# Reshaping a nanobody against GpW

A methionine on a strand of GpW, a protein from Alphaproteobacteria, offers a flexible, sulfur-bearing side chain to a binder. Nearby are nonpolar and acidic residues, some on strands and others on a helix.

Target sequence: MSISSIIQIGGEDVDINAPCDVVTALKKRLIAVASGSSELIIRMGGEEVTFSKANVTQLKSLIADYEGQCARANGKGRQGRSRRLRFI

Starting nanobody: QVQLQESGGGLVQAGGSLRLSCAASGNTSSIIYTGWYRQAPGKERELVAGIAVGGKTNYADSVKGRFTISRDNAKNTVYLQMNSLKPEDTAVYYCAVRPTLRGLYSDDYYYWGQGTQVTVSS

Folding the sequences together gives this model.
Amino acid sequence: MSISSIIQIGGEDVDINAPCDVVTALKKRLIAVASGSSELIIRMGGEEVTFSKANVTQLKSLIADYEGQCARANGKGRQGRSRRLRFI
Amino acid sequence: QVQLQESGGGLVQAGGSLRLSCAASGNTSSIIYTGWYRQAPGKERELVAGIAVGGKTNYADSVKGRFTISRDNAKNTVYLQMNSLKPEDTAVYYCAVRPTLRGLYSDDYYYWGQGTQVTVSS
Repeated sequence: MSISSIIQIGGEDVDINAPCDVVTALKKRLIAVASGSSELIIRMGGEEVTFSKANVTQLKSLIADYEGQCARANGKGRQGRSRRLRFI
Repeated sequence: QVQLQESGGGLVQAGGSLRLSCAASGNTSSIIYTGWYRQAPGKERELVAGIAVGGKTNYADSVKGRFTISRDNAKNTVYLQMNSLKPEDTAVYYCAVRPTLRGLYSDDYYYWGQGTQVTVSS
């Protein structure tokens, strides 16, 4: 795996090009974030995103996005052209 | 979808200050990163400053100590306070948002504002 495709989700190395693994890593931390018992930090090279109880809605939105990507990776989204959200 | 409106640009003397605003509307709960970018004539667009969900900021080396990015979540607005302006800061400044993590499939989701001109005279 190249360094450019590996991100850290809560200290765990995850391949961003493996969206189903991204979903698993994000969901693992969702309840602790929503309850306020911990924060979730995601590092991608020089960028760092932090989810806490105050912004759990953004975390849920991110999970939903990667669930869609996971479905496409499994062949579920290939009908038509898989041209999903490029145009918004 | 997210719509962005920049404001606050203008003409200012070197050493002066301006404050840019980027107001977001639409699906703003999906935004995880907002950045200010600038493009001078004949140059490539470059990142100036950004702010992530959670408040972490980053700055280009050329503006560190002079520019400050901040966010007002109640107004869905990101600000760029620009102090000690130099003629080299002259550019069109663009606001952009990213609703997902970076990756192979996510580069196409940047939403861009129309830009606001900043001109710094000597």

Numbering is sequential along each chain, with no antibody scheme. At the start, the nanobody's CDR2 loop forms backbone hydrogen bonds with target T50, while CDR3 reaches the methionine, target M44. All structures and binding effects here are computed, and only experiments could confirm them.

Each design modifies the current lead, initially the starting nanobody, and its swaps carry forward only if it takes the lead.

## Design 1

Q: Binder I32, in CDR1, grazes target V49 and F51. What does I32T do?

A: Predicted affinity falls sharply, and no reliable pose emerges. Threonine keeps the branching but is smaller and polar, which probably suits these nonpolar neighbours poorly.

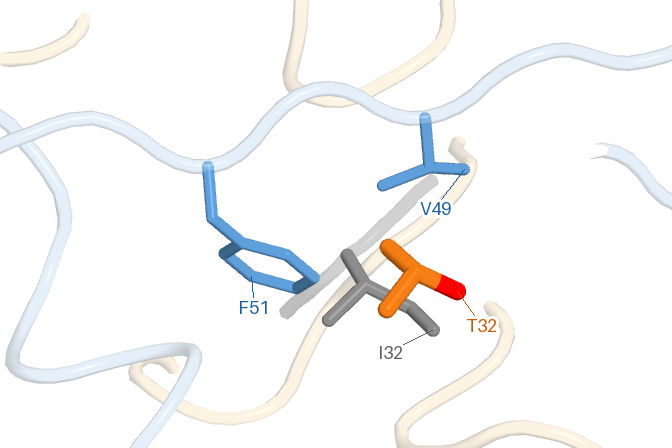
I32T near target V49 and F51, with the old side chain gray, the new one orange and target residues blue. The close-ups each come from a single predicted structure, whose polar contacts are dashed; the discussion ignores those that don't recur across predictions.

## Design 2

Q: Binder S29 in CDR1 brushes target T57, Q58 and S61. In CDR3, D108 has no stable partner and Y111 grazes target I88. How do S29G, D108F and Y111H fare together?

A: They bring a predicted loss, with an uncertain pose. Glycine may loosen CDR1, but no swap can be singled out.

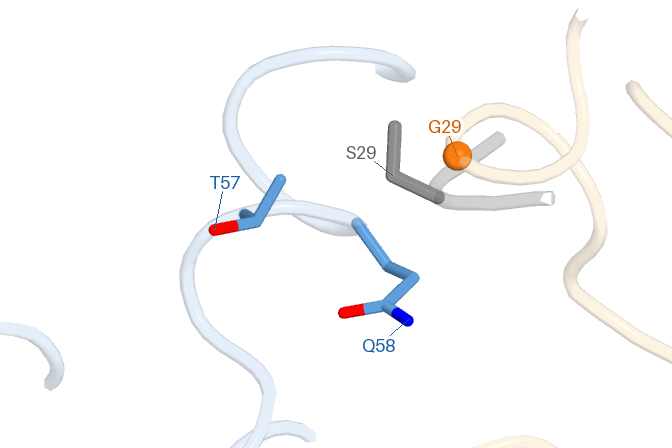
S29G beside target T57 and Q58.

## Design 3

Q: Binder L101, in CDR3, nestles among target I16, I42, M44, L62 and Y66. What follows from L101S?

A: The design is expected to be a much weaker binder, and it cannot be placed reliably. Small, polar serine probably leaves this hydrophobic pocket unfilled.

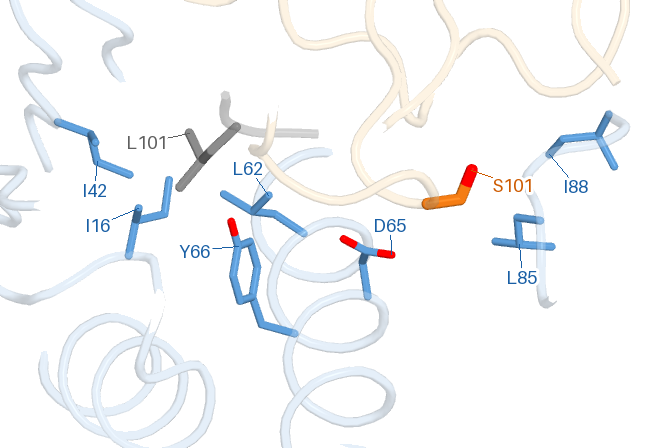
L101S laid onto the earlier pose, near target I16, I42, L62 and Y66.

## Design 4

Q: L101V puts a nonpolar valine where leucine meets that same pocket. What happens?

A: The predicted loss is again large, with no dependable pose. Hydrophobicity alone seems insufficient: valine is shorter and branches nearer the backbone, so it may lack the reach.

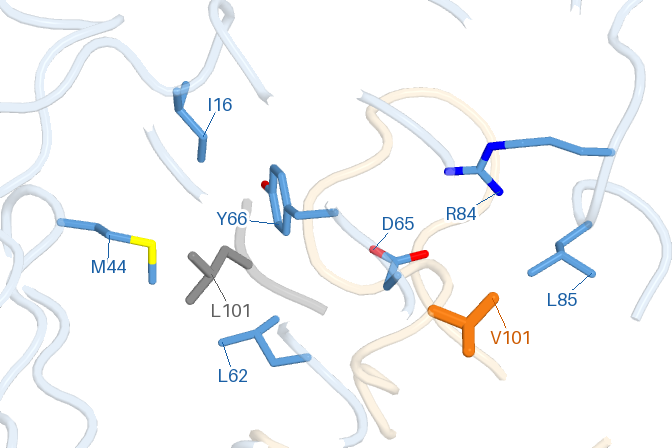
L101V laid onto the earlier pose, near target I16, M44, L62 and Y66.

## Design 5

Q: Binder R102, in CDR3, lightly touches target I16, M44, E47 and Y66. What does R102L change?

A: Predicted affinity is about level, so the current lead keeps arginine. Leucine rests against target I16, and a hydrogen bond involving the backbone links it to target Y66. The positive charge appears dispensable here.

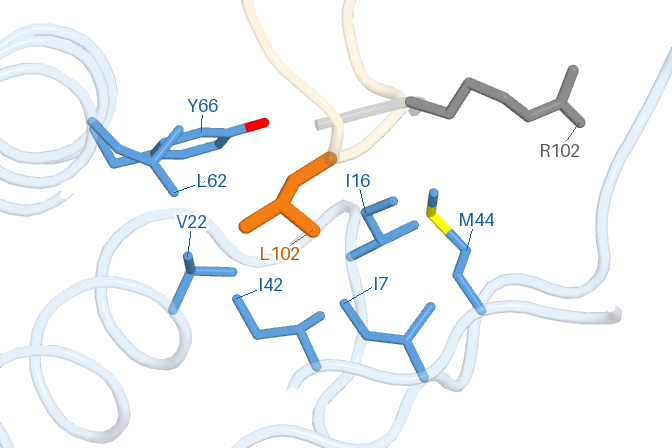
R102L with target I16, M44 and Y66 among its surroundings.

## Design 6

Q: L101D replaces the leucine lying against target I42, M44 and their neighbours with aspartate. What is the result?

A: The swap is predicted to impair binding severely, and the pose is unresolved. Aspartate resembles leucine in outline, but burying its charge in a nonpolar pocket is probably costly.

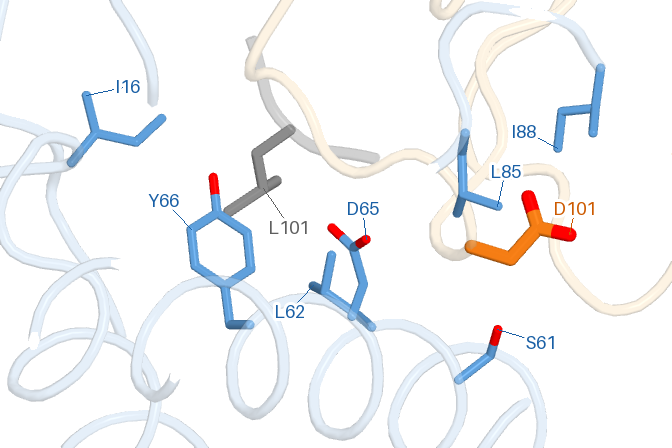
L101D laid onto the earlier pose, near target I16, L62, D65 and Y66.

## Design 7

Q: Binder I32 sits at the edge of target V49 and F51. How does the longer side chain of I32M fare?

A: It is inferior by the score. Methionine meets target F51, binder I31 gains a backbone hydrogen bond to target Q58, and binder K56 leans on target E48, but binder V53 loses target N55. A flexible chain may fit less snugly than isoleucine.

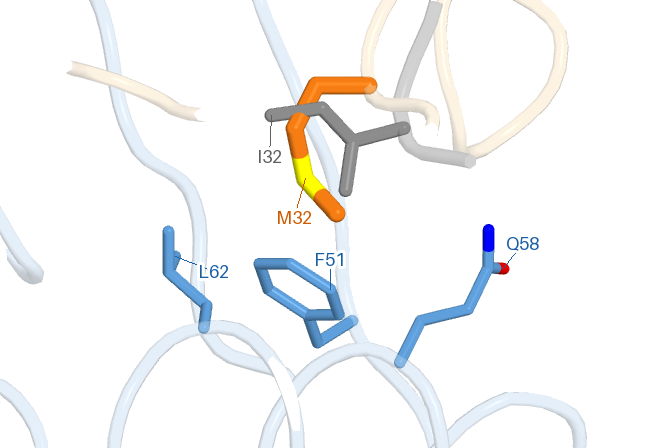
I32M among target F51, Q58 and L62.

## Design 8

Q: In CDR3, L101 occupies the pocket, G103 skims target I16, and Y109 lies against target R84 and L85. What do L101Y, G103D and Y109F do?

A: Predicted affinity drops steeply, and no trustworthy pose remains. Tyrosine might crowd the pocket, or aspartate might restrict the loop, but their effects cannot be separated.

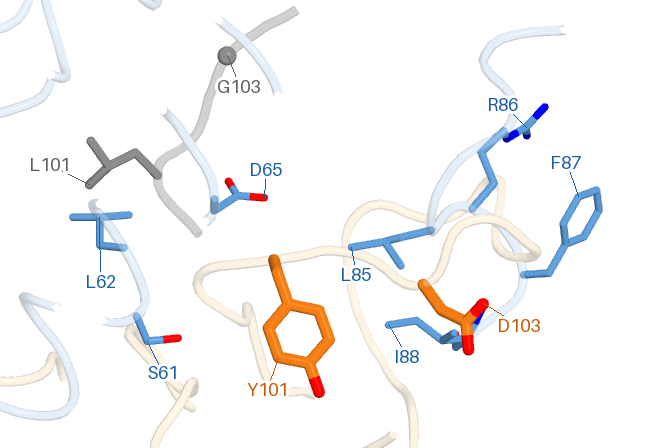
L101Y and G103D laid onto the earlier pose, near target L62, D65 and L85.

## Design 9

Q: In CDR3, R98 forms a salt bridge with target E47, Y105 has no lasting contact, and Y109 meets target R84 and L85. What about R98K, Y105R and Y109F?

A: A weaker binder is expected, with no clear pose. Lysine keeps the charge but may reach target E47 less well, though either accompanying swap could be responsible.

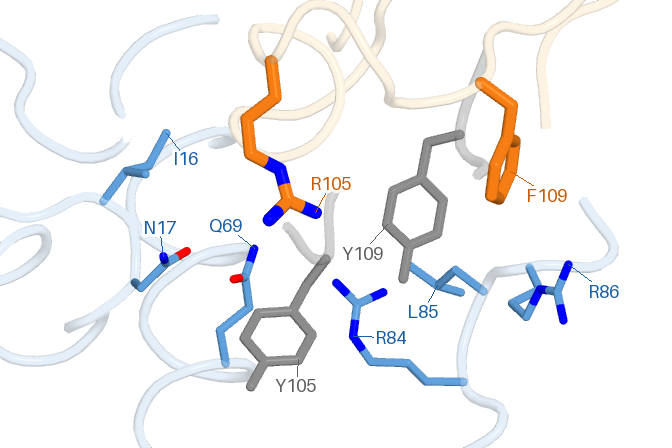
Y105R and Y109F laid onto the earlier pose, near target I16, N17, R84 and L85.

## Design 10

Q: Binder Y105, D107 and D108, all in CDR3, make no consistent target contact. What comes of Y105F, D107S and D108S?

A: The outcome is a predicted loss and a doubtful pose. Direct contacts do not explain it; these residues may help shape the loop.

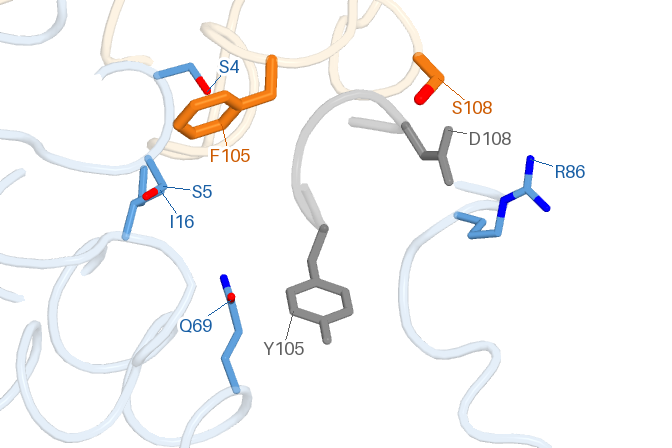
Y105F and D108S laid onto the earlier pose, near target I16, Q69 and R86.

## Design 11

Q: Binder L104, in CDR3, just reaches target N17. What does L104Y do?

A: Predicted affinity rises, and this becomes the current lead. Tyrosine lies against target G45, while binder K56 gains packing with target E48. Glycine leaves its backbone accessible, which may suit a flat ring.

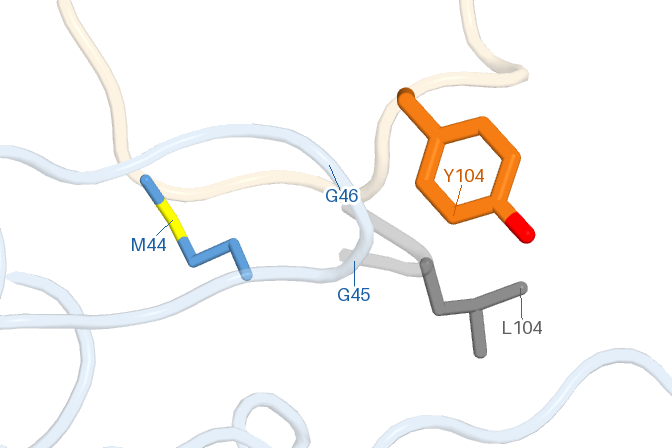
L104Y near target M44, G45 and G46, with the old binder laid onto the new pose.

## Design 12

Q: Binder Y110, in CDR3, has no regular partner on the target. How does Y110G fare?

A: It is predicted to impair binding. Glycine makes no stable contact either, although binder Y105 now meets target I16. The contacts leave the loss unexplained; extra loop flexibility is one possibility.

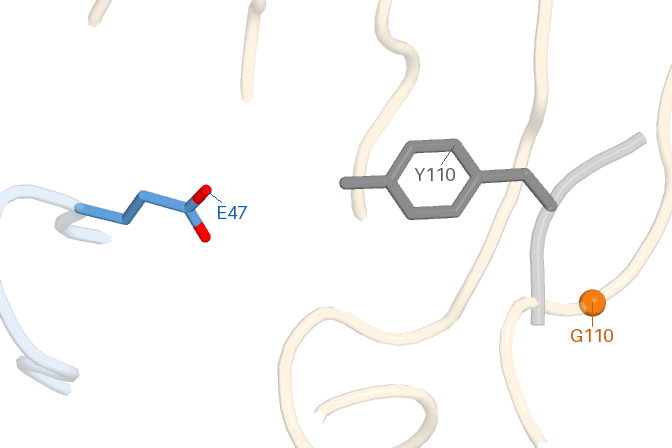
Y110G with target E47.

## Design 13

Q: Binder G54 in CDR2 brushes target T50 and N55, L101 fills the pocket, and Y110 lacks a firm contact. What follows from G54S, L101F and Y110E?

A: Predicted affinity falls. In a shifted pose, serine meets target T50. Phenylalanine contacts target I7, I42, M44, E47 and V49, with backbone hydrogen bonds to E47 and Y66. Among other exchanges, binder V53 loses its backbone pairing with target T50. The larger ring may displace the binder, but that swap is not tested alone.

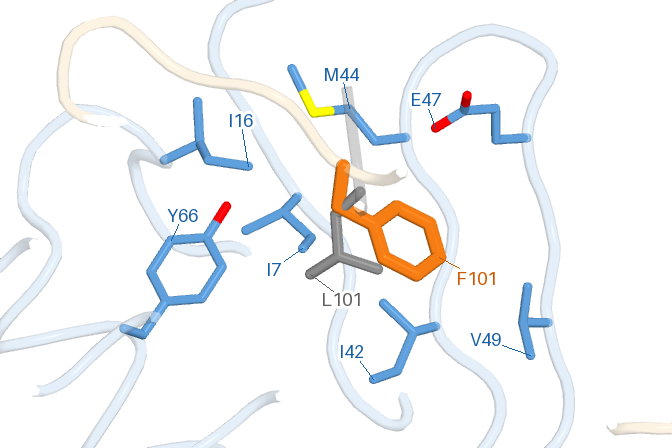
L101F among target I7, I42, M44, V49 and Y66.

## Design 14

Q: In CDR1, I31 grazes target Q58 and Y33 rests on target E47, while Y110 in CDR3 has no stable partner. What do I31Q, Y33F and Y110G do?

A: They yield a predicted gain, and all three enter the current lead. The pose shifts: phenylalanine meets target M44, E47 and V49, and binder I32 gains target Q58. Glutamine only skims target Q58, as glycine does target L85. Losing the hydroxyl may let the ring settle onto nonpolar surface, though no swap is isolated here. Y110G alone is unfavorable, so its companions probably offset or alter its effect.

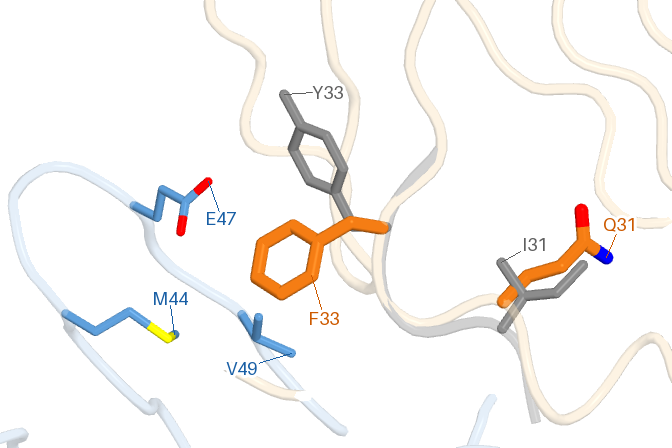
Y33F and I31Q with target M44, E47 and V49, the old binder laid onto the new pose.

## Design 15

Q: Binder I32 now contacts target V49, F51, Q58 and L62. Binder V53, in CDR2, meets target V49, F51, N55 and Q58 and pairs with the T50 backbone. Binder Y104 touches target E47, with a backbone hydrogen bond. What about I32L, V53I and Y104L?

A: The design is far inferior by the score. The pose moves, leaving binder L32 with target F51 alone and binder I53 with target F51 and Q58. Binder L104 makes only glancing contacts, and binder F33 loses target M44. Close shape matching seems to matter, though the swaps are confounded.

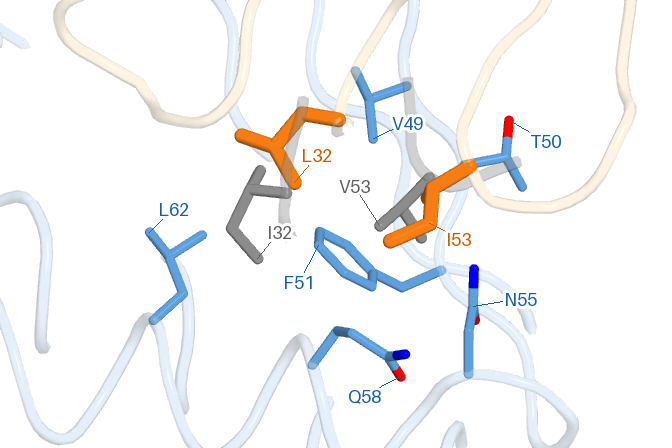
V53I and I32L near target V49, T50, F51 and Q58.

## Design 16

Q: With binder I32 still against target V49, F51, Q58 and L62, what does I32L do alone?

A: It causes a large predicted loss. Leucine retains target F51 and L62, but the pose shifts and binder F33 loses target M44 and V49. New contacts, including a salt bridge from binder K56 to target E48, do not compensate. Taken with threonine and methionine, this suggests the site needs isoleucine's particular shape and nonpolar bulk. This swap could also account for the previous result.

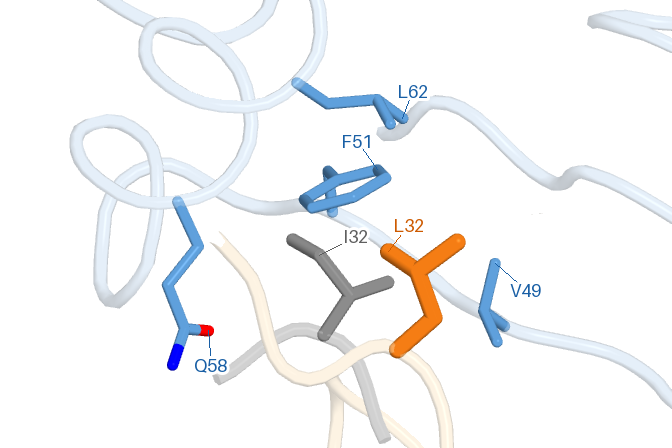
I32L among target V49, F51, Q58 and L62.

## Design 17

Q: In the current lead, CDR3 residue Y109 no longer holds a steady target contact. What happens with Y109S?

A: A stronger binder is expected, and it takes the lead. Serine has no lasting contact either. Elsewhere, binder K56 hydrogen-bonds to the target G46 backbone, binder N58 touches and hydrogen-bonds to target E47, and binder A52 loses target V49. The benefit is probably indirect, perhaps through the seating of CDR2.

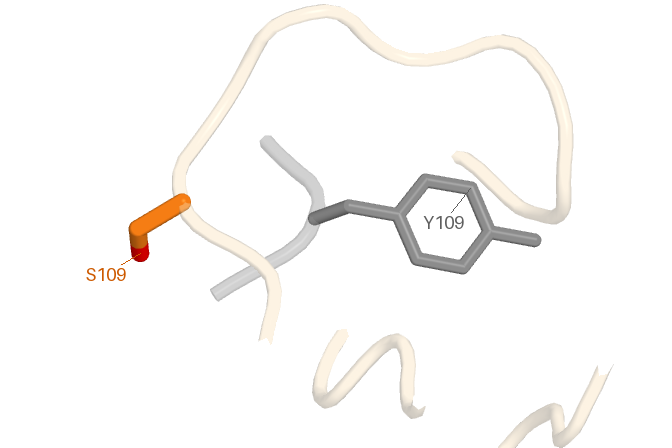
Y109S, with the old binder laid onto the new pose and no target residue close enough to draw.

## Design 18

Q: Binder F33, in CDR1, lies across target M44 and V49. How does F33M fare?

A: Predicted affinity falls greatly. Methionine keeps only target V49. The links from binder K56 and N58 to target G46 and E47 vanish, although binder A52 regains target V49 and K56 forms a salt bridge with target E48. A rigid ring probably spans this surface better than a flexible chain.

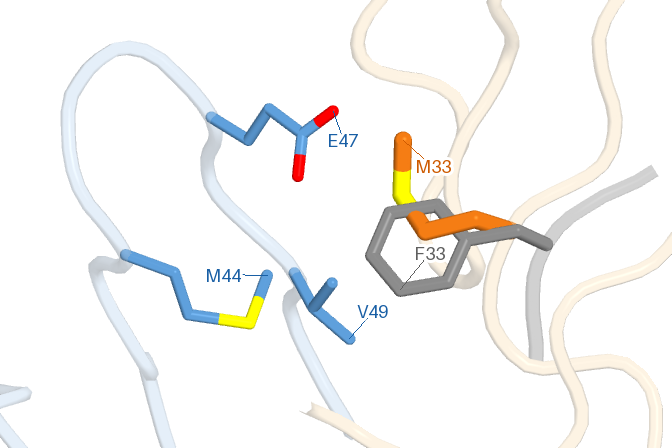
F33M beside target M44, E47 and V49.

## Design 19

Q: Binder K56, in CDR2, hydrogen-bonds to the target G46 backbone and leans on target E48. What does K56R do?

A: It brings a predicted loss. Arginine keeps both contacts and adds a salt bridge to target E48, and binder G54 pairs with the target T50 backbone. Binder N58 loses its packing against target E47, which may contribute, but the contacts do not clearly explain the result.

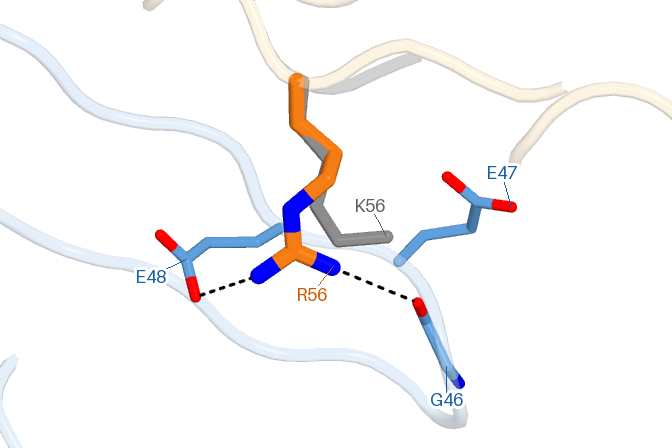
K56R beside target G46, E47 and E48.

## What GpW wants from a binder

Design 17 is the overall best, far superior to the start by the score and with a confidently predicted interface. It carries I31Q, Y33F, L104Y, Y109S and Y110G.

Final sequence: QVQLQESGGGLVQAGGSLRLSCAASGNTSSQIFTGWYRQAPGKERELVAGIAVGGKTNYADSVKGRFTISRDNAKNTVYLQMNSLKPEDTAVYYCAVRPTLRGYYSDDSGYWGQGTQVTVSS

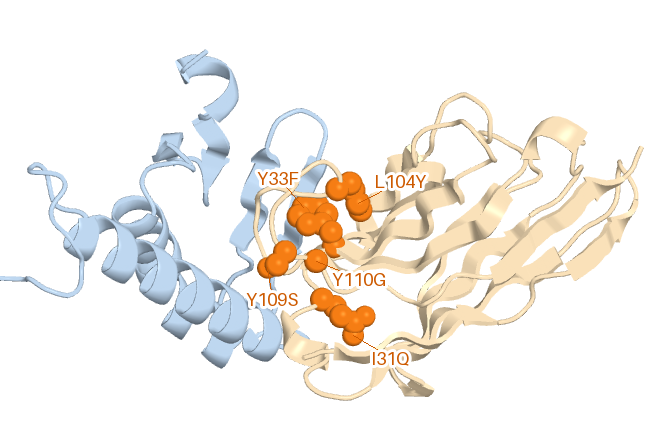
The final complex, with the target pale blue, the binder pale orange and side chains changed from the start as orange spheres.

The predictions favor a closely fitted nonpolar core. Binder position 101 prefers leucine in the pocket of target I7, I42, M44, L62 and Y66. Position 32 prefers isoleucine against target V49, F51, Q58 and L62, and position 33 an aromatic ring across target M44 and V49.

Around this core, the favored design keeps V53 paired with the target T50 backbone, Y104 against target E47, and K56 and N58 hydrogen-bonded to target G46 and E47. Binder position 102 tolerates leucine in the starting design, and serine is preferred to tyrosine at 109 in the later pose.

The predictions argue against small or charged residues at 101, even conservative replacements at 32, and losing the ring at 33. An added salt bridge does not guarantee a predicted gain, and loop residues with no direct contact can still matter.